# A nanobody against a Bacteroidota DUF721 domain

The surface this nanobody covers on its target, a DUF721 domain-containing protein from Bacteroidota, is almost entirely helical. Aliphatic side chains and tyrosines share it with lysine and glutamate, and glycine leaves the backbone exposed in places.

Target sequence: MGKGNEYTLKEAIEAMLHAYKLDGKLSEVKLIGTWEKVMGPAIQKYTRKIFIRNRVLYVELASAVLREELSYGKSKIVQSLNEECGGQIIDDIVLT

Starting nanobody: DVQLVESGGGLVQPGGSLRLSCAASGRTFSIKYMGWFRQAPGKAREFVVAISRGGSTKDAVSLEGRFTISRDNAKNTVYLQINSLRPEDTAVYYCASASLDLGGYRVIEESFDYWGQGTLVTVSS

Backbone model:
């Protein structure tokens, strides 16, 4: 109704959807960037690959001992990462 | 970066006591746990004890409560009190710190980010 909001209904819907997608991608980048802060530089050195797909964080670790040990506390890792990002970005973590 | 400096090692008699200190400096706000490992001659380094910023402790089961860790958060320093010293306690004692909250995990060396130079404790008559 105001001057700066003269969108057609279609344009307004598309702008809103774009904003939600961008916010989601920015949150994912933020969470991945938080990995070292939460887990520490030692574990970061063992991290070969890290990405998010369908609200699941995938982390490839170069140490079998570390992978096994972290598997016992996956829910704590998920909680810590989400809390550091100020939201519910991921629901689960897969350690490979 | 975090720097860890141990002190307090030395020669003690069996049955004696010793207190080790580890002072942390640098980016200490990132530390969630600090602890002690030891390495006896010819053996792998083994976990001794660790303490969280909040005061929760994790101990190696085999040490029978002879090793007590405490923390002075204002000084970013942890202390290891070793009582009833035995010859098999002879080792280099290392301080280490972790950014990972170790609650719910077994303690493994791979989880520790920074290490001190070590301080030698020798127990002999």
């Amino acid at each position: 109704m105001g001057k700066g909001n003269e969108y057609t209904l279609k344009e307004a819907i598309e702008a809103m959807l774009h904003a939600y997608k961008l916010d989601g991608k920015l949150s994912e980048v933020k969470l991945i960037g938080t990995w070292e802060k939460v887990m520490g530089p030692a574990i970061q050195k063992y991290t070969r690959k890290i990405f998010i797909r369908n609200r699941v964080l995938y982390v490839e670790l170069a140490s079998a001992v570390l992978r096994e040990e972290l598997s016992y506390g996956k829910s704590k890792i998920v909680q810590s990462l989400n809390e550091e990002c100020g939201g519910q970005i991921i629901d689960d973590i897969v350690l490979t | 970066d975090v720097q860890l400096v141990e002190s307090g090692g030395g020669l003690v008699q069996p049955g004696g006591s010793l207190r080790l200190s580890c002072a942390a400096s640098g980016r200490t706000f990132s530390i969630k746990y600090m602890g002690w490992f030891r390495q006896a001659p010819g053996k792998a380094r083994e976990f001794v004890v660790a303490i969280s910023r909040g005061g929760s402790t994790k101990d190696a089961v085999s040490l029978e409560g002879r090793f007590t860790i405490s923390r002075d958060n204002a000084k970013n320093t942890v202390y290891l009190q070793i009582n009833s010293l035995r010859p098999e306690d002879t080792a280099v004692y290392y301080c280490a710190s972790a950014s990972l909250d170790l609650g719910g995990y077994r303690v493994i060396e791979e989880s520790f980010d920074y290490w001190g130079q070590g301080t030698l404790v020798t127990v002999s008559s």

Numbering runs sequentially along each chain and follows no antibody scheme. The binder residues discussed, 98 to 114, all belong to CDR3, and the target residues lie between 37 and 77.

At the start, the binder's Leu100 rests on target Met39, Asp113 and Tyr114 gather around Pro41, and Glu110 lies against Tyr46. Tyr105, Arg106 and Ile108 follow the target helix that carries Glu69, while Asp101 and the backbone of Gly103 meet Lys76.

All the structures and binding effects here come from calculation, with no measurement behind them. Each variant is built on, and compared with, the best design so far, which I call the baseline.

## 1. Tyr114Val

The predicted verdict on Tyr114Val is a loss. The binder's tyrosine lies against target Pro41, and with valine the complex has no reliable placement. Aromatic rings make good partners for proline, and a short branched side chain probably cannot offer the same face. Tyr114 stays.

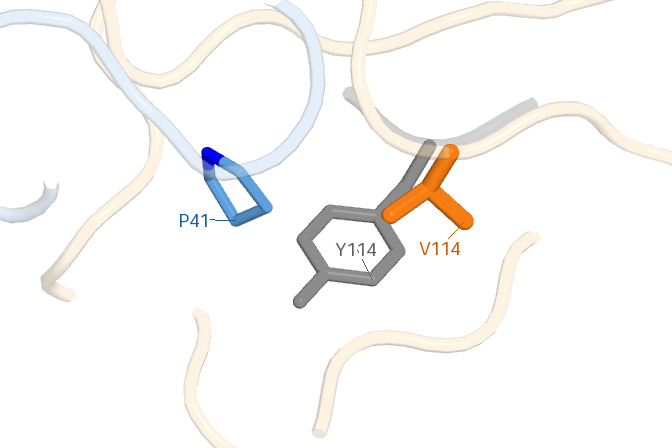
Tyr114Val beside target Pro41, with the old side chain in gray, the new one in orange and the target in blue. Throughout, dashed lines are the polar contacts of just the one model drawn; the text goes by what most predictions agree on, which may be fewer bonds.

## 2. Ile108Thr

Ile108Thr renders the binder far less potent in the prediction. Isoleucine nestles against target Val65, Leu66 and Glu69, whereas the threonine variant yields no trustworthy model. Threonine keeps the branching but is shorter and polar, so I suspect it covers this greasy patch poorly. The baseline stands.

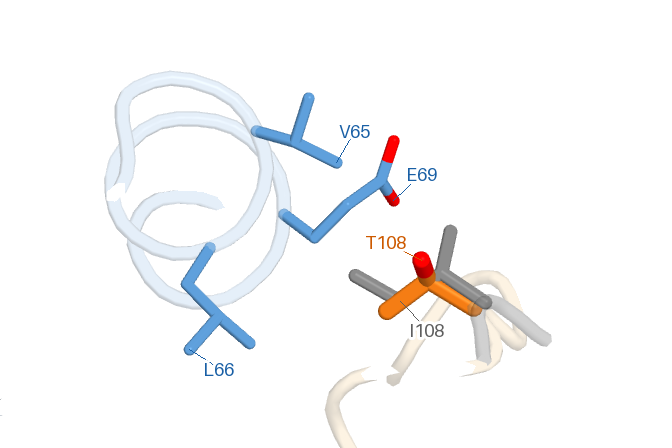
Ile108Thr with target Val65, Leu66 and Glu69.

## 3. Asp101His

What Asp101His does to predicted binding is reduce it sharply. The aspartate lies along target Lys76 and forms a salt bridge with it; with histidine, the binder's position becomes uncertain. Losing the negative charge is the natural explanation, although the bulkier ring may also matter. Asp101 is kept.

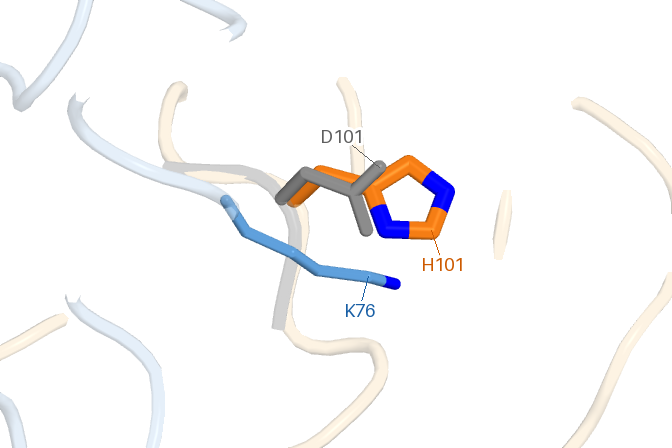
Asp101His with target Lys76.

## 4. Glu110Phe

The modelled complex bearing Glu110Phe is likely looser than the baseline's. Glutamate leans on target Tyr46. Phenylalanine keeps that contact and reaches Ser63, Val65 and Leu66, while the binder's Arg106 picks up target Tyr72. The contacts do not explain the loss, a reminder that touching more of the target need not help. The mutation is dropped.

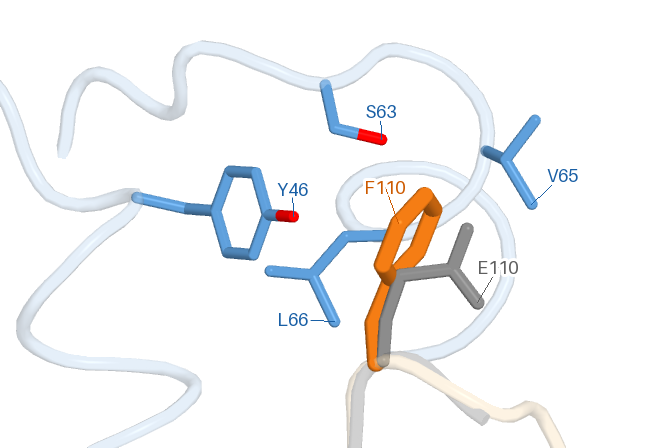
Glu110Phe with target Tyr46, Ser63, Val65 and Leu66.

## 5. Ser99Arg, Ile108Val and Asp113Ile

Expected affinity after Ser99Arg, Ile108Val and Asp113Ile is greatly reduced, and no dependable arrangement emerges. In the baseline, Ser99 skims the target from Lys37 to Pro41, and Ile108 covers Val65, Leu66 and Glu69. Asp113 sits against Gly40 and Pro41 and hydrogen-bonds to the backbone of Ala42.

Arginine brings bulk and positive charge near a lysine, valine shortens a hydrophobic contact, and isoleucine has no side-chain acceptor for that hydrogen bond. Any of these could be responsible, and none is retained.

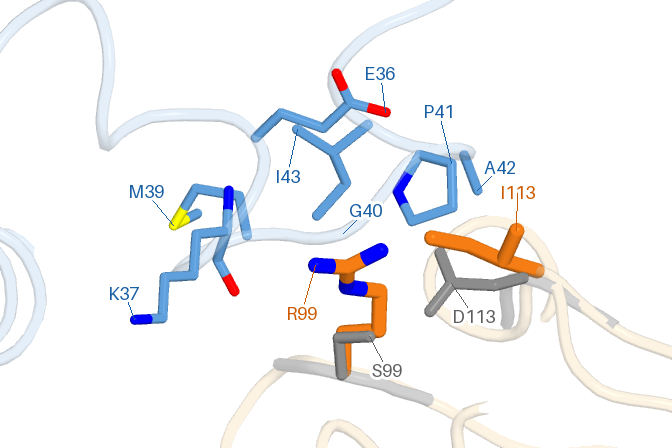
Asp113Ile and Ser99Arg laid onto the baseline pose, with target residues including Lys37, Gly40, Pro41 and Ala42.

## 6. Tyr114Asn

The computed binding call for Tyr114Asn is a loss. The tyrosine's contact with target Pro41 again gives way to a complex that cannot be placed with confidence. A polar and a nonpolar replacement have now both fallen short, which suggests that the broad ring is what counts. The tyrosine remains.

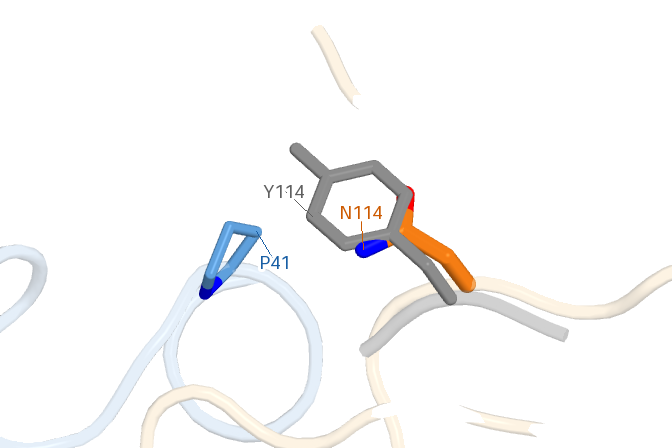
Tyr114Asn with target Pro41.

## 7. Ser99Asp

Ser99Asp comes out as a predicted loss. Serine brushes target Lys37 through Pro41, and aspartate only grazes Val38, Gly40 and Pro41, forming no salt bridge with Lys37. My reading is that a carboxylate here gives up some water without finding a partner, though such light contacts are thin evidence. The baseline is unchanged.

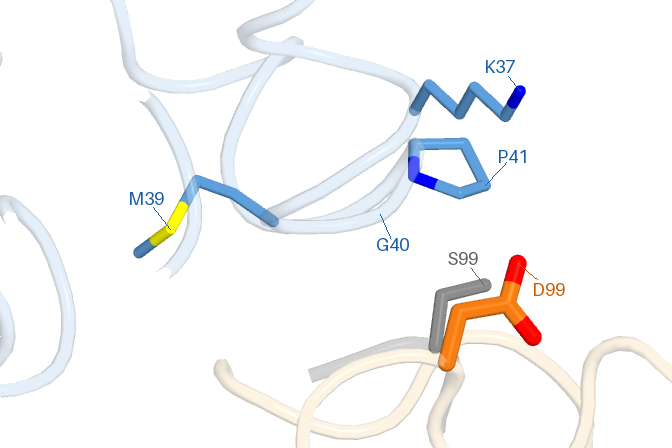
Ser99Asp with target Lys37, Met39, Gly40 and Pro41.

## 8. Tyr105Leu

Tyr105Leu is predicted to make the binder more potent. Tyrosine lies against target Glu69, Leu70 and Gly73 and hydrogen-bonds to the Gly73 backbone. Leucine loses that bond and makes only glancing contact with those residues and Tyr72, so the contacts do not account for the gain. Perhaps this stretch of helix prefers a purely nonpolar neighbor to one with a hydroxyl to accommodate. Leu105 enters the baseline.

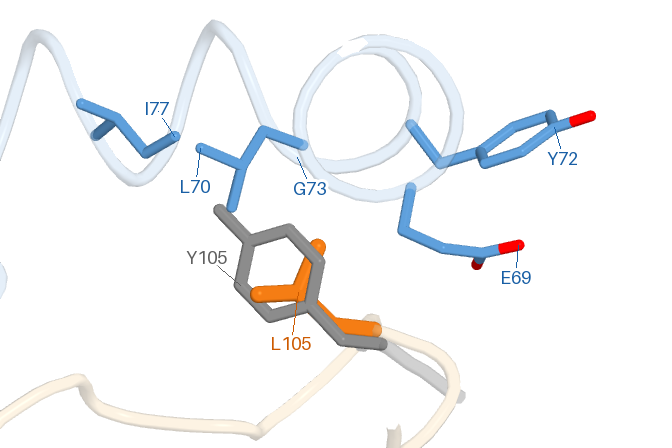
Tyr105Leu with target Glu69, Leu70, Tyr72, Gly73 and Ile77.

## 9. Asp101Asn, Glu110Gln and Asp113Tyr

Together, Asp101Asn, Glu110Gln and Asp113Tyr cut predicted binding severely and leave the docking unresolved. Asparagine cannot reproduce the salt bridge from Asp101 to target Lys76. Glutamine neutralizes the residue beside Tyr46, and tyrosine puts a large ring where Asp113 meets the Ala42 backbone. The result fits a need for an acid at 101, but does not isolate it. All three are discarded.

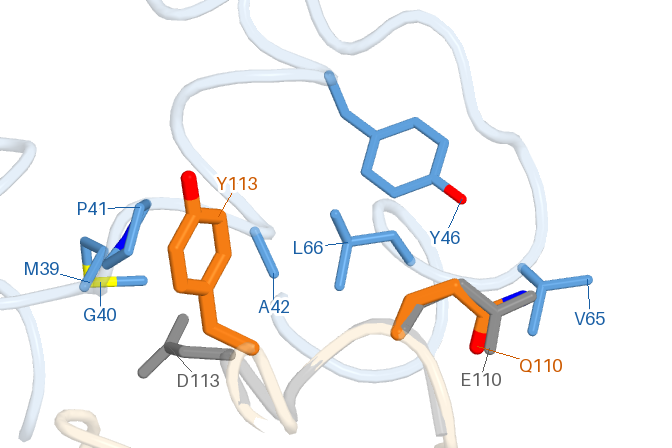
Asp113Tyr and Glu110Gln laid onto the baseline pose, with target residues including Pro41, Ala42, Tyr46 and Leu66.

## 10. Ser99Asp, Gly104Ser and Ile108Phe

With Ser99Asp, Gly104Ser and Ile108Phe, the complex is expected to be much looser, and the model settles on no credible geometry. Asp99 has already been unfavorable alone. Gly104, which just brushes target Tyr72, may give the loop a flexibility that serine lacks, and phenylalanine may be too large for Ile108's place against Val65, Leu66 and Glu69. The blame cannot be divided, and the baseline holds.

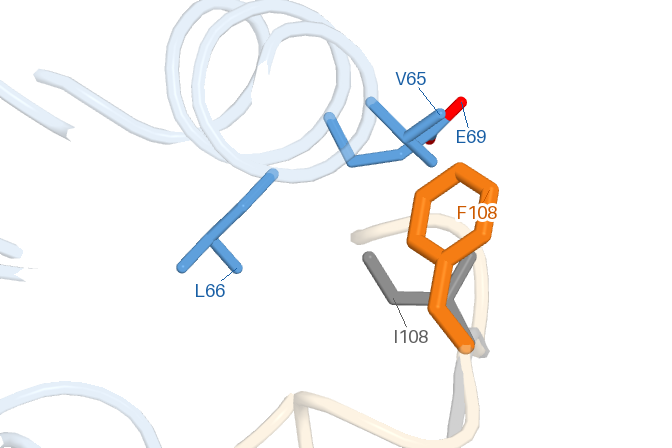
Ile108Phe laid onto the baseline pose, with target Val65, Leu66 and Glu69.

## 11. Ser99Ala

Predicted affinity after Ser99Ala is improved. Serine's light contact with target Lys37 through Pro41 narrows to an equally light one with Lys37, Val38 and Gly40. No new interaction appears, but the serine hydroxyl has no evident hydrogen bond to the target, so removing it may make this spot easier to bury. A preference for something small and nonpolar would also fit the aspartate and arginine variants. Ala99 is carried forward alongside Leu105.

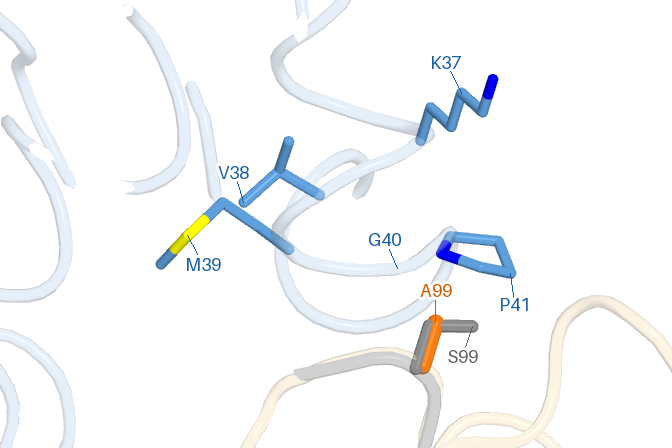
Ser99Ala with target Lys37, Val38, Met39, Gly40 and Pro41.

## 12. Ala98Thr

For Ala98Thr, the computed call is no change. Neither side chain makes persistent contact with the target, which probably explains why the extra bulk and hydroxyl matter so little. The baseline keeps Ala98.

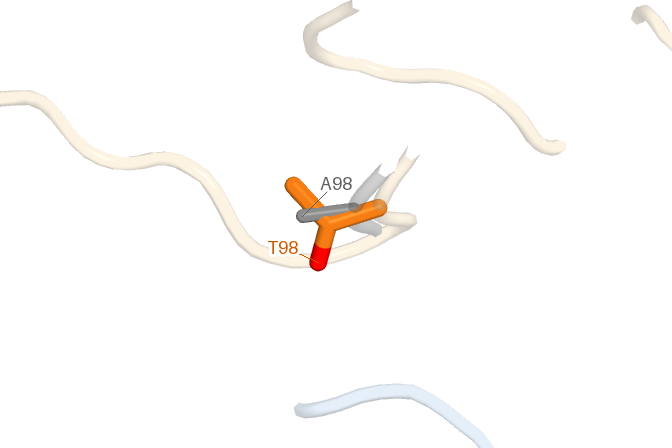
Ala98Thr, with no target residue close enough to be drawn.

## 13. Leu105Glu, Ser111Trp and Asp113His

The predicted verdict on Leu105Glu, Ser111Trp and Asp113His is a heavy loss, with no convincing model of the complex. Leu105 lightly touches target Glu69 and Leu70, so glutamate would bring a charge near both another acid and a hydrophobic side chain. Tryptophan may crowd the spot where Ser111 grazes Ile43 and Leu66, and histidine may disturb Asp113's hydrogen bond to Ala42. These causes cannot be separated, and the set is rejected.

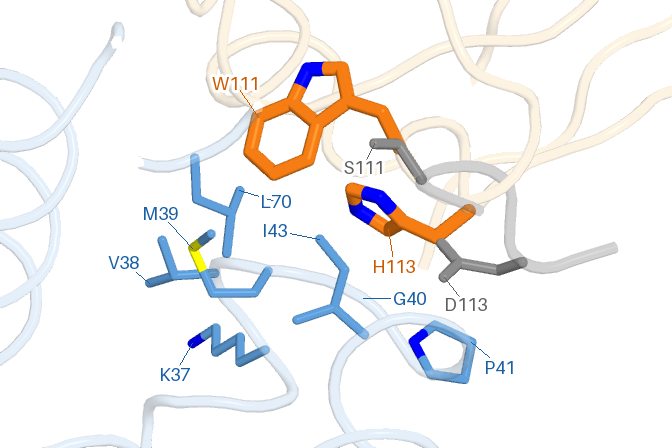
Asp113His and Ser111Trp with target residues including Gly40, Pro41, Ile43 and Leu70.

## 14. Ala99Ser, Leu105Tyr and Ser111Leu

Ala99Ser, Leu105Tyr and Ser111Leu leave the binder less potent in the model. Ser99 skims target Val38, Gly40 and Pro41, and Tyr105 lies against Glu69, Leu70 and Gly73, more firmly than leucine but without its original hydrogen bond. Leu111 adds a faint touch on Leu70 to serine's on Ile43 and Leu66, and the binder's Glu110 gains contact with Leu66.

Two of these mutations undo earlier gains, which could be enough to explain the loss, so we learn little about Leu111 itself. The baseline does not move.

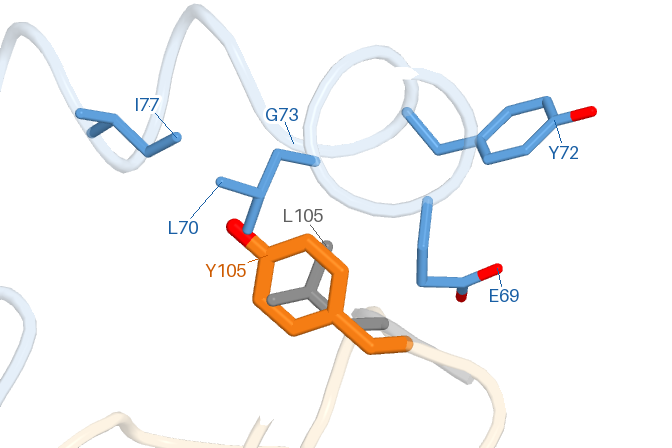
Leu105Tyr with target Glu69, Leu70, Tyr72, Gly73 and Ile77.

## 15. Leu100Val, Gly103Ser and Glu110Lys

The effect of Leu100Val, Gly103Ser and Glu110Lys on computed binding is a steep reduction, and the binder's orientation is left in doubt. Valine shortens the side chain that rests on target Met39. Serine may restrict the loop where the Gly103 backbone hydrogen-bonds to Lys76, and lysine reverses the charge beside Tyr46. None is tested alone, and none is adopted.

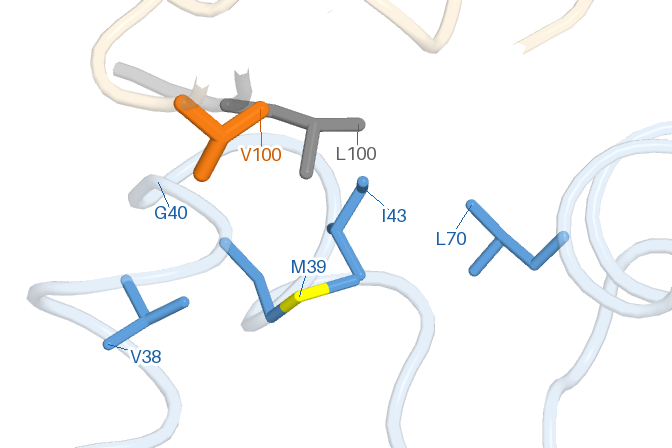
Leu100Val laid onto the baseline pose, with target Val38, Met39, Gly40, Ile43 and Leu70.

## 16. Leu105Phe, Glu110Leu and Ser111Leu

The modelled complex carrying Leu105Phe, Glu110Leu and Ser111Leu is likely tighter than the baseline's. Where Leu105 only glances off the helix, Phe105 settles against target Leu70, Gly73 and Ile77. Leu110 keeps the glutamate's contact with Tyr46 and adds Val65 and Leu66. Leu111 lightly touches Ile43 and Leu66, as serine does, and also Leu70. Meanwhile the binder's Ile108 loses its contact with Leu66.

The likely theme is better nonpolar coverage of a hydrophobic face, with Phe105 supplying a ring without tyrosine's hydroxyl. No single mutation can take the credit, and the loss with Phe110 shows that hydrophobicity at 110 is not sufficient by itself. All three join the baseline.

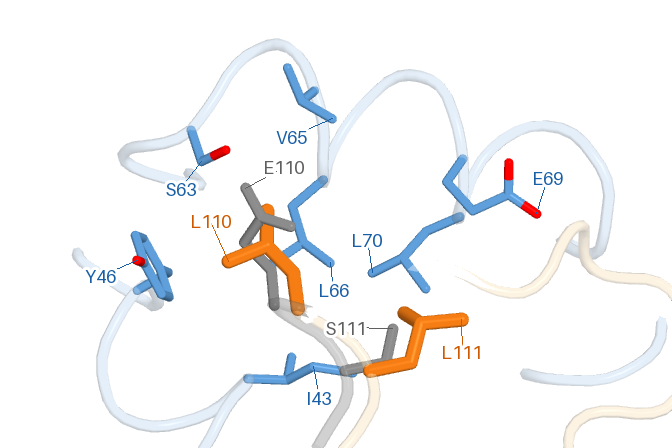
Glu110Leu and Ser111Leu with target residues including Ile43, Tyr46, Val65, Leu66 and Leu70.

## 17. Arg106Ile

After Arg106Ile, expected affinity is reduced. Arginine lies along target Glu69 and forms a salt bridge with it, while isoleucine leaves Glu69 and leans on Tyr72. The new nonpolar contact apparently does not repay the lost charge pair. Arg106 is retained.

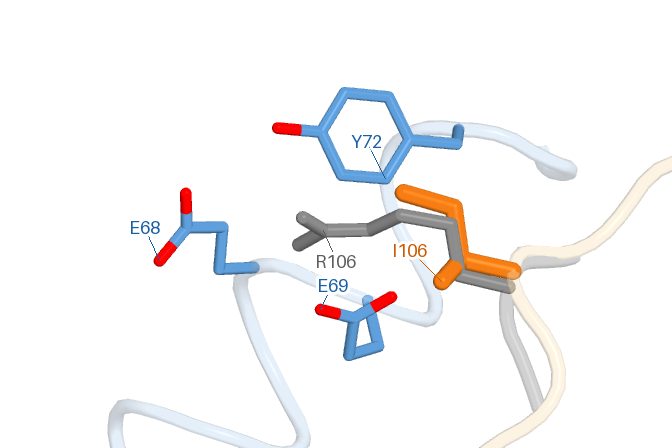
Arg106Ile with target Glu68, Glu69 and Tyr72.

## 18. Gly103Val

The predicted call for Gly103Val is essentially no change. In this baseline Gly103 merely grazes target Lys76, without the backbone hydrogen bond of the starting design, and valine does likewise. There seems to be room for a side chain but little for it to grip. Gly103 stays.

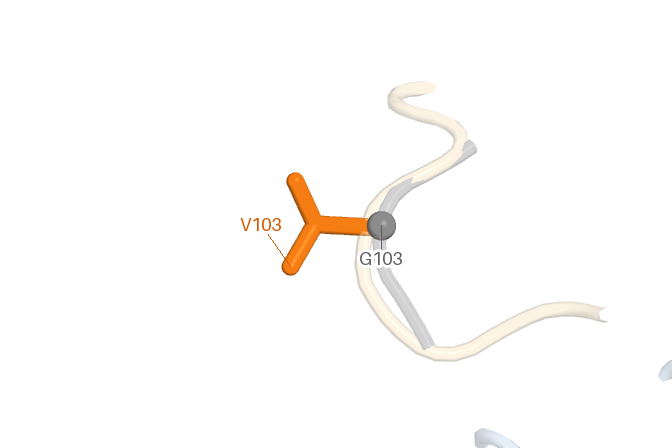
Gly103Val, with no target residue near enough to be drawn.

## What this target wants from a binder

The best design is variant 16, which differs from the start by Ser99Ala, Tyr105Phe, Glu110Leu and Ser111Leu. Its interface is modelled with confidence, and it is predicted to bind far better than the starting nanobody.

Final sequence: DVQLVESGGGLVQPGGSLRLSCAASGRTFSIKYMGWFRQAPGKAREFVVAISRGGSTKDAVSLEGRFTISRDNAKNTVYLQINSLRPEDTAVYYCASAALDLGGFRVIELLFDYWGQGTLVTVSS

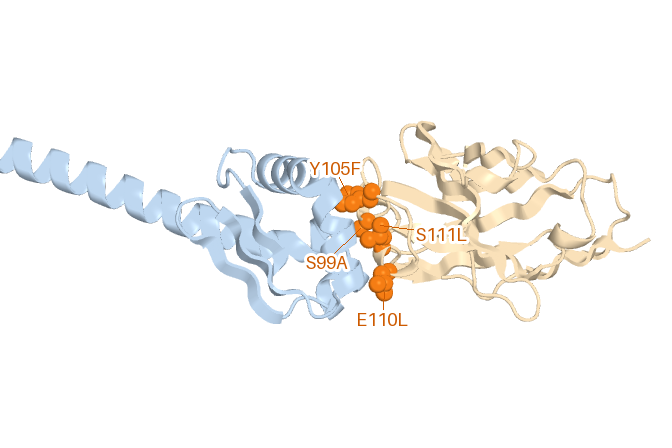
The final complex, with the target in pale blue, the binder in pale orange and the side chains that differ from the start as orange spheres.

The predictions favor nonpolar coverage of the target's helices, supported by complementary charges. The binder's Phe105 covers target Leu70, Gly73 and Ile77, and Leu110 covers Tyr46, Val65 and Leu66, with Leu111 alongside; their support comes as a group. Leu100 rests on Met39, and Ile108 ends up against Glu69. For the charges, the models favor an acid at 101 facing target Lys76 and arginine at 106 facing Glu69.

Around target Pro41, the predicted preference is for a tyrosine ring at 114 and a small nonpolar residue at 99. Asp113 is worth preserving for its hydrogen bond to the Ala42 backbone, although it is only ever changed in combination. Positions 98 and 103 tolerate threonine and valine, respectively, without benefit.

The predictions argue against breaking either salt bridge, shrinking Tyr114, or placing threonine at 108, aspartate at 99 or phenylalanine at 110. They also caution against choosing by contacts alone, since Phe110 touches more of the target and is predicted to bind worse, while Leu105 touches it more lightly than tyrosine and is predicted to bind better.